Side-chain swaps in a nanobody designed against bacteriophage lambda head decoration protein D

The starting design is a nanobody (VHH) that finds no settled position on its target, bacteriophage lambda head decoration protein D, so none of its residues can be assigned a dependable contact. All structures and binding outcomes here are computed from models of the complex, not measured.

Target sequence: MPVLYETRRAGDFVLSEANGNLSRESIVIDSGVHLPGTVLGKVTATGKFVALAPAATDGSQTAAAVLRARADATDGDVNAVGYVRLAEVRADLLVWPAGIADEDKTEALQALAGAFLVAR

Starting design: QVQLQESGGGLVQPGGSLRLSCAASGDGFTIIGMGWYRQAPGHQRELVAVKPSSDTSIYTESVKGRFTISRDNARKMVYLQMNSLKPEDTAVYYCNALVLFREGSSSSYDHYWGQGTQVTVSS

Modelled complex:
Amino acid sequence: MPVLYETRRAGDFVLSEANGNLSRESIVIDSGVHLPGTVLGKVTATGKFVALAPAATDGSQTAAAVLRARADATDGDVNAVGYVRLAEVRADLLVWPAGIADEDKTEALQALAGAFLVAR
Amino acid sequence: QVQLQESGGGLVQPGGSLRLSCAASGDGFTIIGMGWYRQAPGHQRELVAVKPSSDTSIYTESVKGRFTISRDNARKMVYLQMNSLKPEDTAVYYCNALVLFREGSSSSYDHYWGQGTQVTVSS
Repeated sequence: MPVLYETRRAGDFVLSEANGNLSRESIVIDSGVHLPGTVLGKVTATGKFVALAPAATDGSQTAAAVLRARADATDGDVNAVGYVRLAEVRADLLVWPAGIADEDKTEALQALAGAFLVAR
Repeated sequence: QVQLQESGGGLVQPGGSLRLSCAASGDGFTIIGMGWYRQAPGHQRELVAVKPSSDTSIYTESVKGRFTISRDNARKMVYLQMNSLKPEDTAVYYCNALVLFREGSSSSYDHYWGQGTQVTVSS
């Protein structure tokens, strides 16, 4: 049995958020396995969330949420919770697509900041 | 270097109205959004309304339909029209601005707060 090294915890990237559920939304994850802190884009046609895809044209190229807890959509869509507004998050704990350019990270962070979701 | 100045608070009867105003001043920043928070004695500061850089307004549930936030970006002003006031709305109301500072290739985001204005709703 492999030992899972430094397992990420739900919300470990959150520095602050608004009261109640103002910062969070229920979301649907379309595919893949994602860690807490994954930057997500929203596919416009389906309203479902996938890992940020800067080269896409389906809406998922624009950062729209940060995943709160690990989600495993290997066997189909899963319900999850995302931070979509009014929160401060640790920049060093965000999870990005492999090989993402610094320019694309900056653009994604600006999109999140427009909803008062700020990486520090 | 960012200063926020609130006005418009006061004492009002239940069912009454007040309009809060806040002006941001200073140089070297971009306002991402502005908003209003409130704090009643013994409670944490809570969001009331915020107007991000988009045309969307975000309100806490207890004020929806009664409060309206608006911005004048040219004058760096934010307003809160408060109608149908209830005793539960009694609090110190704070203006907040989320700003972006750029210095060379670096940028940083920070919240700035006003000094607060008292709103008291009592019969």

Residues are numbered sequentially along each chain, without an antibody numbering scheme. Every swap is in the binder. Each variant is made from and compared with the working design, the best one so far.

The first variant combines G33P in CDR1, S53D in CDR2, and N96I and D110N in CDR3. Predicted affinity falls. The binder's placement stays uncertain, and the loss cannot be traced to any one swap.

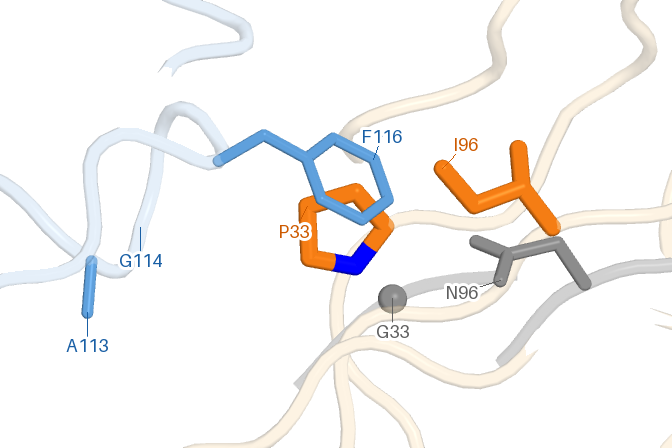
G33P and N96I are shown near target A113, G114 and F116, with old side chains in gray, new ones in orange and target residues in blue. Each close-up shows one of several predicted models, with close polar atoms joined by dashes; only those that persist from model to model count as bonds in the text.

The next pairs M34K in CDR1 and Y109I in CDR3 with V50Y and K51W in CDR2. It is expected to be a weaker binder and also lacks a defined position. Residue 34 usually points into the nanobody core, where lysine would fit poorly, but that explanation is untested.

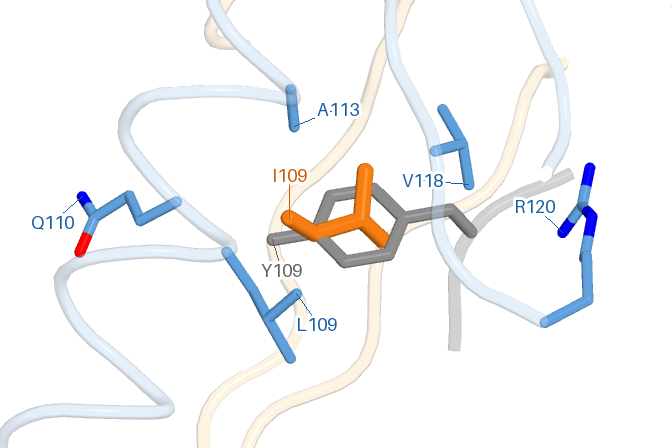
Y109I is shown with target L109, Q110, A113, V118 and R120.

N96S alone trades an amide for a smaller hydroxyl at the base of CDR3. Predicted binding is reduced, with no reliable contacts to explain why.

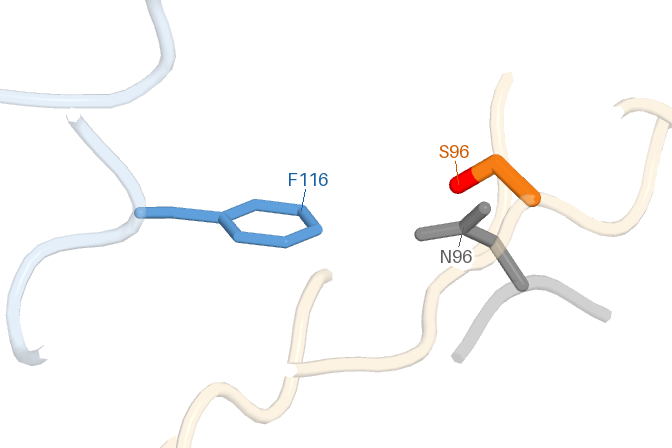
N96S is shown with target F116.

L98Y replaces an aliphatic CDR3 side chain with a larger, more polar aromatic one. The modelled interaction gets weaker, and the docking remains unresolved.

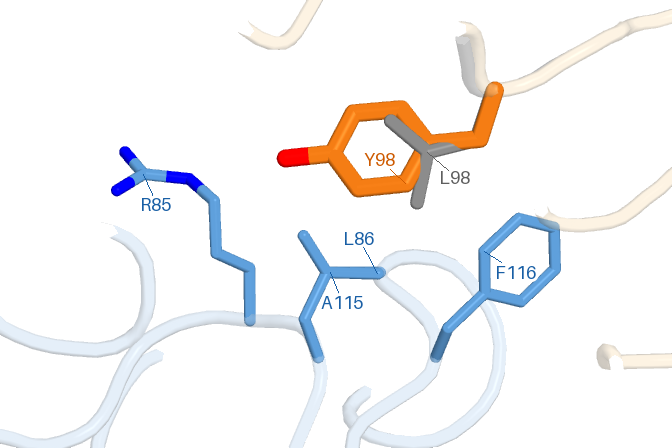
L98Y is shown near target R85, L86, A115 and F116, with the old binder laid onto the new pose.

V50L lengthens a hydrophobic CDR2 side chain by one carbon. Predicted affinity drops, and the complex is too uncertain to suggest a cause.

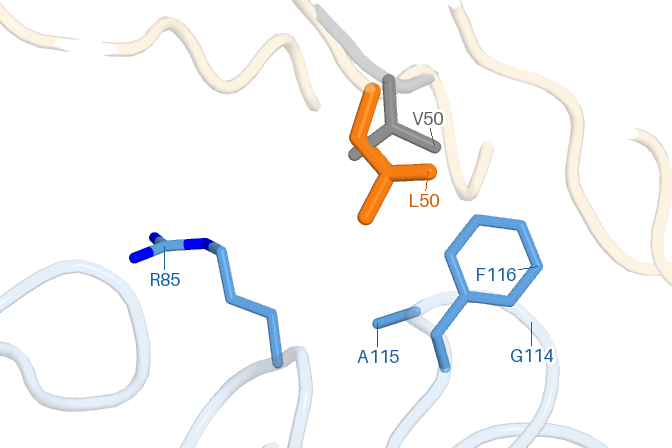
V50L is shown near target R85, G114, A115 and F116, with the old binder overlaid on the new pose.

S107E puts a negative charge in CDR3. The result is expected to bind more weakly, again without a trustworthy placement.

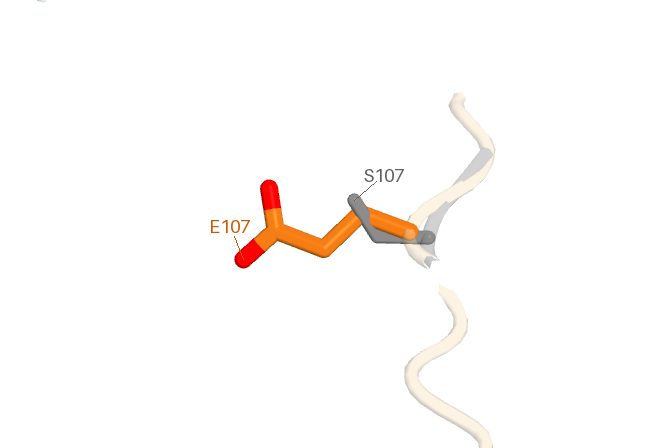
S107E is shown with the old binder laid onto the new pose and no target residue close enough to draw.

I32Y exchanges a branched CDR1 side chain for an aromatic ring. This reduces predicted binding and yields no clear interface, so the starting sequence remains the working design.

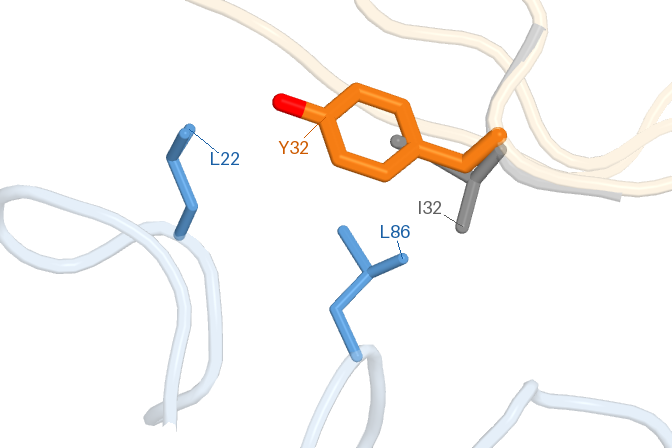
I32Y is shown near target L22 and L86, with the old binder superposed on the new pose.

Another variant redistributes charge and polarity through K51R in CDR2 and L98N, R102N and D110R in CDR3. The modelled interaction weakens, and no stable arrangement emerges to interpret.

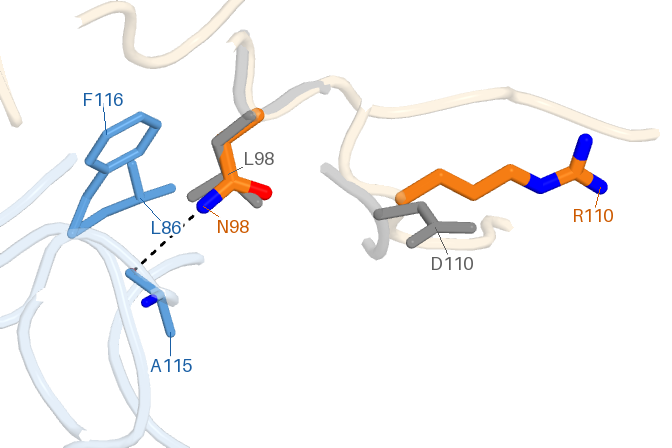
L98N and D110R are shown near target L86, A115 and F116, with the old binder laid onto the new pose.

P52G replaces a rigid CDR2 proline, which has no assignable partner, with flexible glycine. Predicted affinity rises sharply, and the nanobody now takes a definite position. G52 itself only grazes target G114 and F116, but its neighbour S53 forms a backbone-to-backbone hydrogen bond with target G114. Binder I58 rests against target R85 and L86, while binder L98 and Y109 together cover target A113, F116 and V118. Removing the proline ring probably lets CDR2 bend to meet the target backbone, allowing the hydrophobic residues to seat. P52G is carried forward.

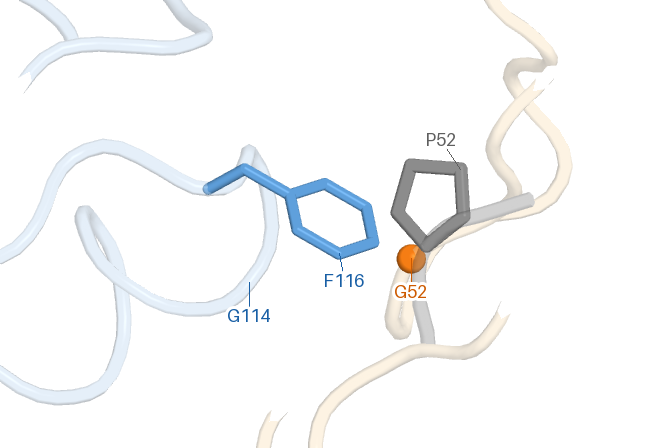
P52G is shown with target G114 and F116.

G33A, K51L, I58L and L98Q are then made together. Binder G33 and K51 both brush target F116, I58 lies against target R85 and L86, and L98 meets target A113, F116 and V118. Predicted binding is greatly reduced, and the defined placement is lost. A polar glutamine on that hydrophobic patch is a plausible cause, although the other swaps could also disturb the fit.

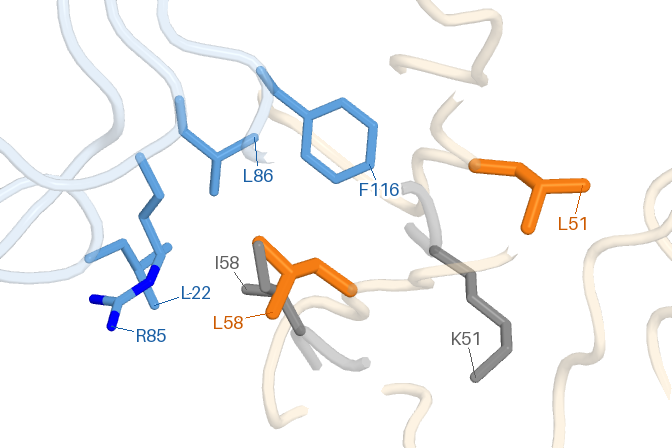
I58L and K51L are shown with target L22, R85, L86 and F116.

T56W puts a bulky indole at a CDR2 position where threonine makes no consistent target contact. The variant is expected to be a much weaker binder. W56 nevertheless lies against target R85 and A115, binder V50 and I58 reach target L86 and L22 respectively, and binder S53 gains a hydrogen bond to the target G114 backbone. These added contacts do not explain the loss; the ring may force a poorer overall fit.

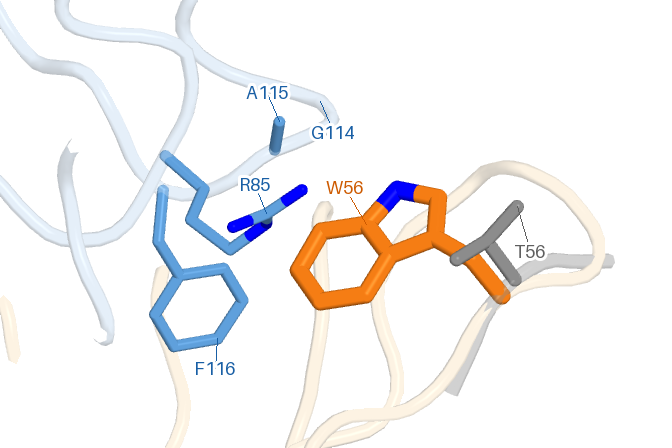
T56W is shown with target R85, G114, A115 and F116.

The next variant carries S53D, I58L, Y109E and D110T. In the working design, S53 pairs with the target G114 backbone, I58 touches target R85 and L86, and D110 skims target R120. Binder Y109 covers target A113 and V118, and its backbone hydrogen-bonds to target R120. Predicted affinity falls steeply, and the binder no longer docks reliably. Trading an aromatic ring for a carboxylate beside nonpolar residues is probably costly, though its share is not isolated.

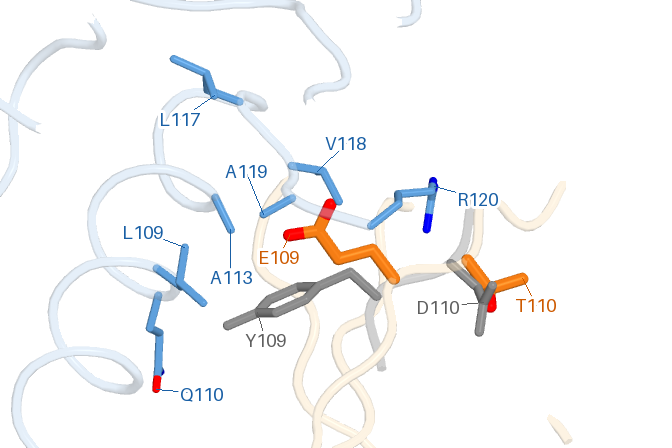
Y109E and D110T are shown near target residues including Q110, A113, V118 and R120, with the variant laid onto the earlier design's pose.

S57T adds a methyl group to a CDR2 residue that has no lasting contact with the target. The modelled interaction gets stronger. T57 has no steady partner either, but neighbouring T56 now settles against target A115. The effect seems indirect, perhaps because a beta-branched side chain steadies the local backbone. S57T joins P52G in the working design.

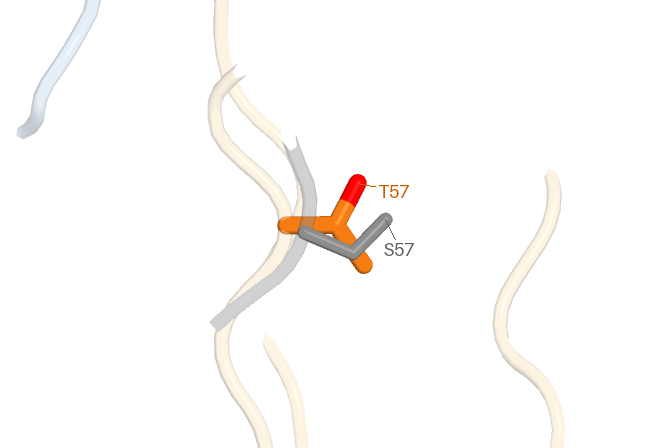
S57T is shown with no target residue close enough to draw.

T56W is tried on this background, where the threonine now touches target A115. Predicted binding is much reduced. The tryptophan spreads across target R85, L86, A115 and F116, binder D110 gains a salt bridge with target R120, and binder H111 meets target F116. On both backgrounds, then, extra contacts accompany a far poorer prediction, which suggests that accommodating so large a ring disturbs how the binder sits.

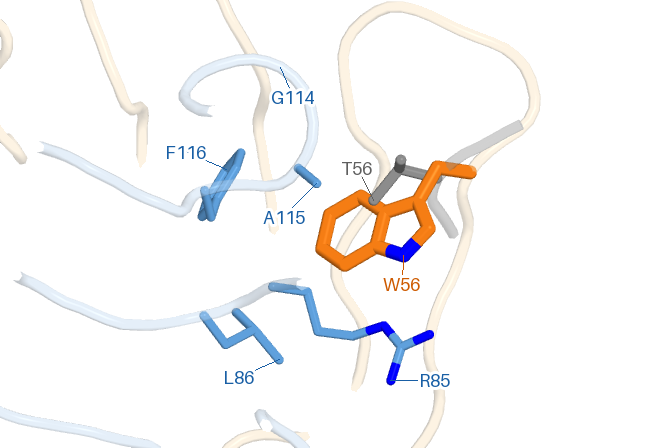
T56W is shown with target R85, L86, G114, A115 and F116.

I32E, G52S, S53Q and L98M together alter all three CDRs. Binder I32 rests on target A113, G52 lightly touches target G114 and F116, S53 lies against target G114 and shares a backbone hydrogen bond with it, and L98 contacts target A113, F116 and V118. The modelled interaction becomes far weaker, and the placement turns uncertain. A charge beside target A113 or the loss of glycine's freedom could be responsible, but the swaps cannot be separated.

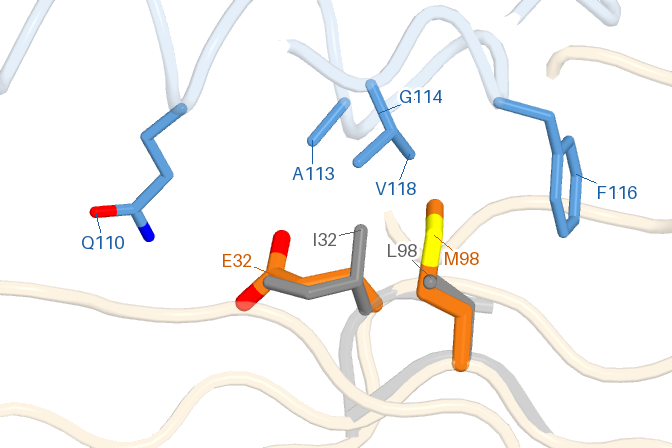
L98M and I32E are shown near target Q110, A113, G114, F116 and V118, with the variant overlaid on the earlier design's pose.

A further variant combines I31V, V50L, T56N and D110E. Binder I31 has no regular partner, V50 sits against target F116, T56 touches target A115, and D110 only just reaches target R120. Predicted binding is improved. N56 lies against target G114 and A115 and hydrogen-bonds to the G114 backbone, while L50 keeps the contact with target F116. V31 and E110 make no steady contact, and binder L47 loses its packing against target L86. The new hydrogen bond is an attractive explanation, but no swap can be credited alone. Because V50L by itself lowers the starting design's predicted affinity, its effect here may depend on context or be outweighed by the others. All four swaps are kept.

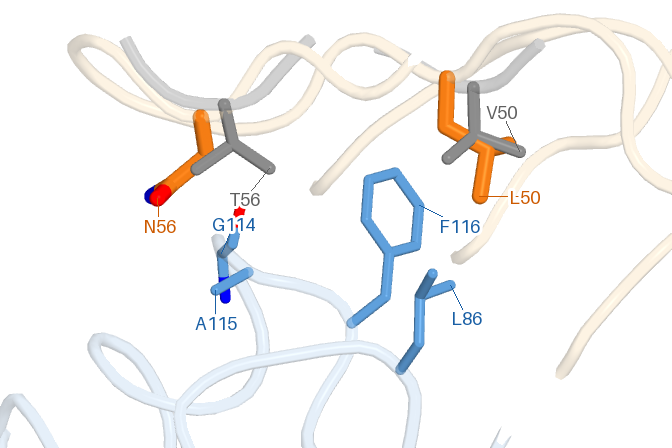
T56N and V50L are shown with target L86, G114, A115 and F116.

The best design overall thus carries I31V, V50L, P52G, T56N, S57T and D110E. It has a confidently modelled interface and is expected to be a far stronger binder than the starting design.

Final design: QVQLQESGGGLVQPGGSLRLSCAASGDGFTVIGMGWYRQAPGHQRELVALKGSSDNTIYTESVKGRFTISRDNARKMVYLQMNSLKPEDTAVYYCNALVLFREGSSSSYEHYWGQGTQVTVSS

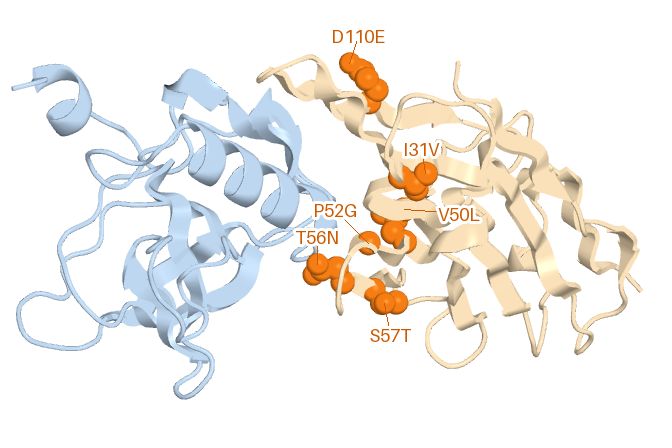
The whole final complex is shown with the target in pale blue, the binder in pale orange and the side chains that differ from the start as orange spheres.

On this target, the predictions favor nonpolar cover for the patch formed by A113, F116 and V118. Binder L98 spans it, L50 adds to the packing on target F116, and I32 meets target Q110 and A113. The aromatic Y109 of the binder covers target A113 and V118 while hydrogen-bonding to the target Q110 backbone and, through its own backbone, to target R120. Around this patch, binder I58 supplies a branched hydrophobe against target R85 and L86, and binder R102 a hydrogen bond to target Q110.

The predictions also favor a CDR2 that can reach the backbone of target G114, with glycine at binder position 52, small polar residues at 53 and 56, and threonine at 57. Only the gains at 52 and 57 are isolated by single swaps, and both appear to act through loop shape. The models disfavor proline at 52 and tryptophan at 56 and, less certainly because the evidence comes from combined swaps, polar or charged replacements for binder I32, L98 and Y109.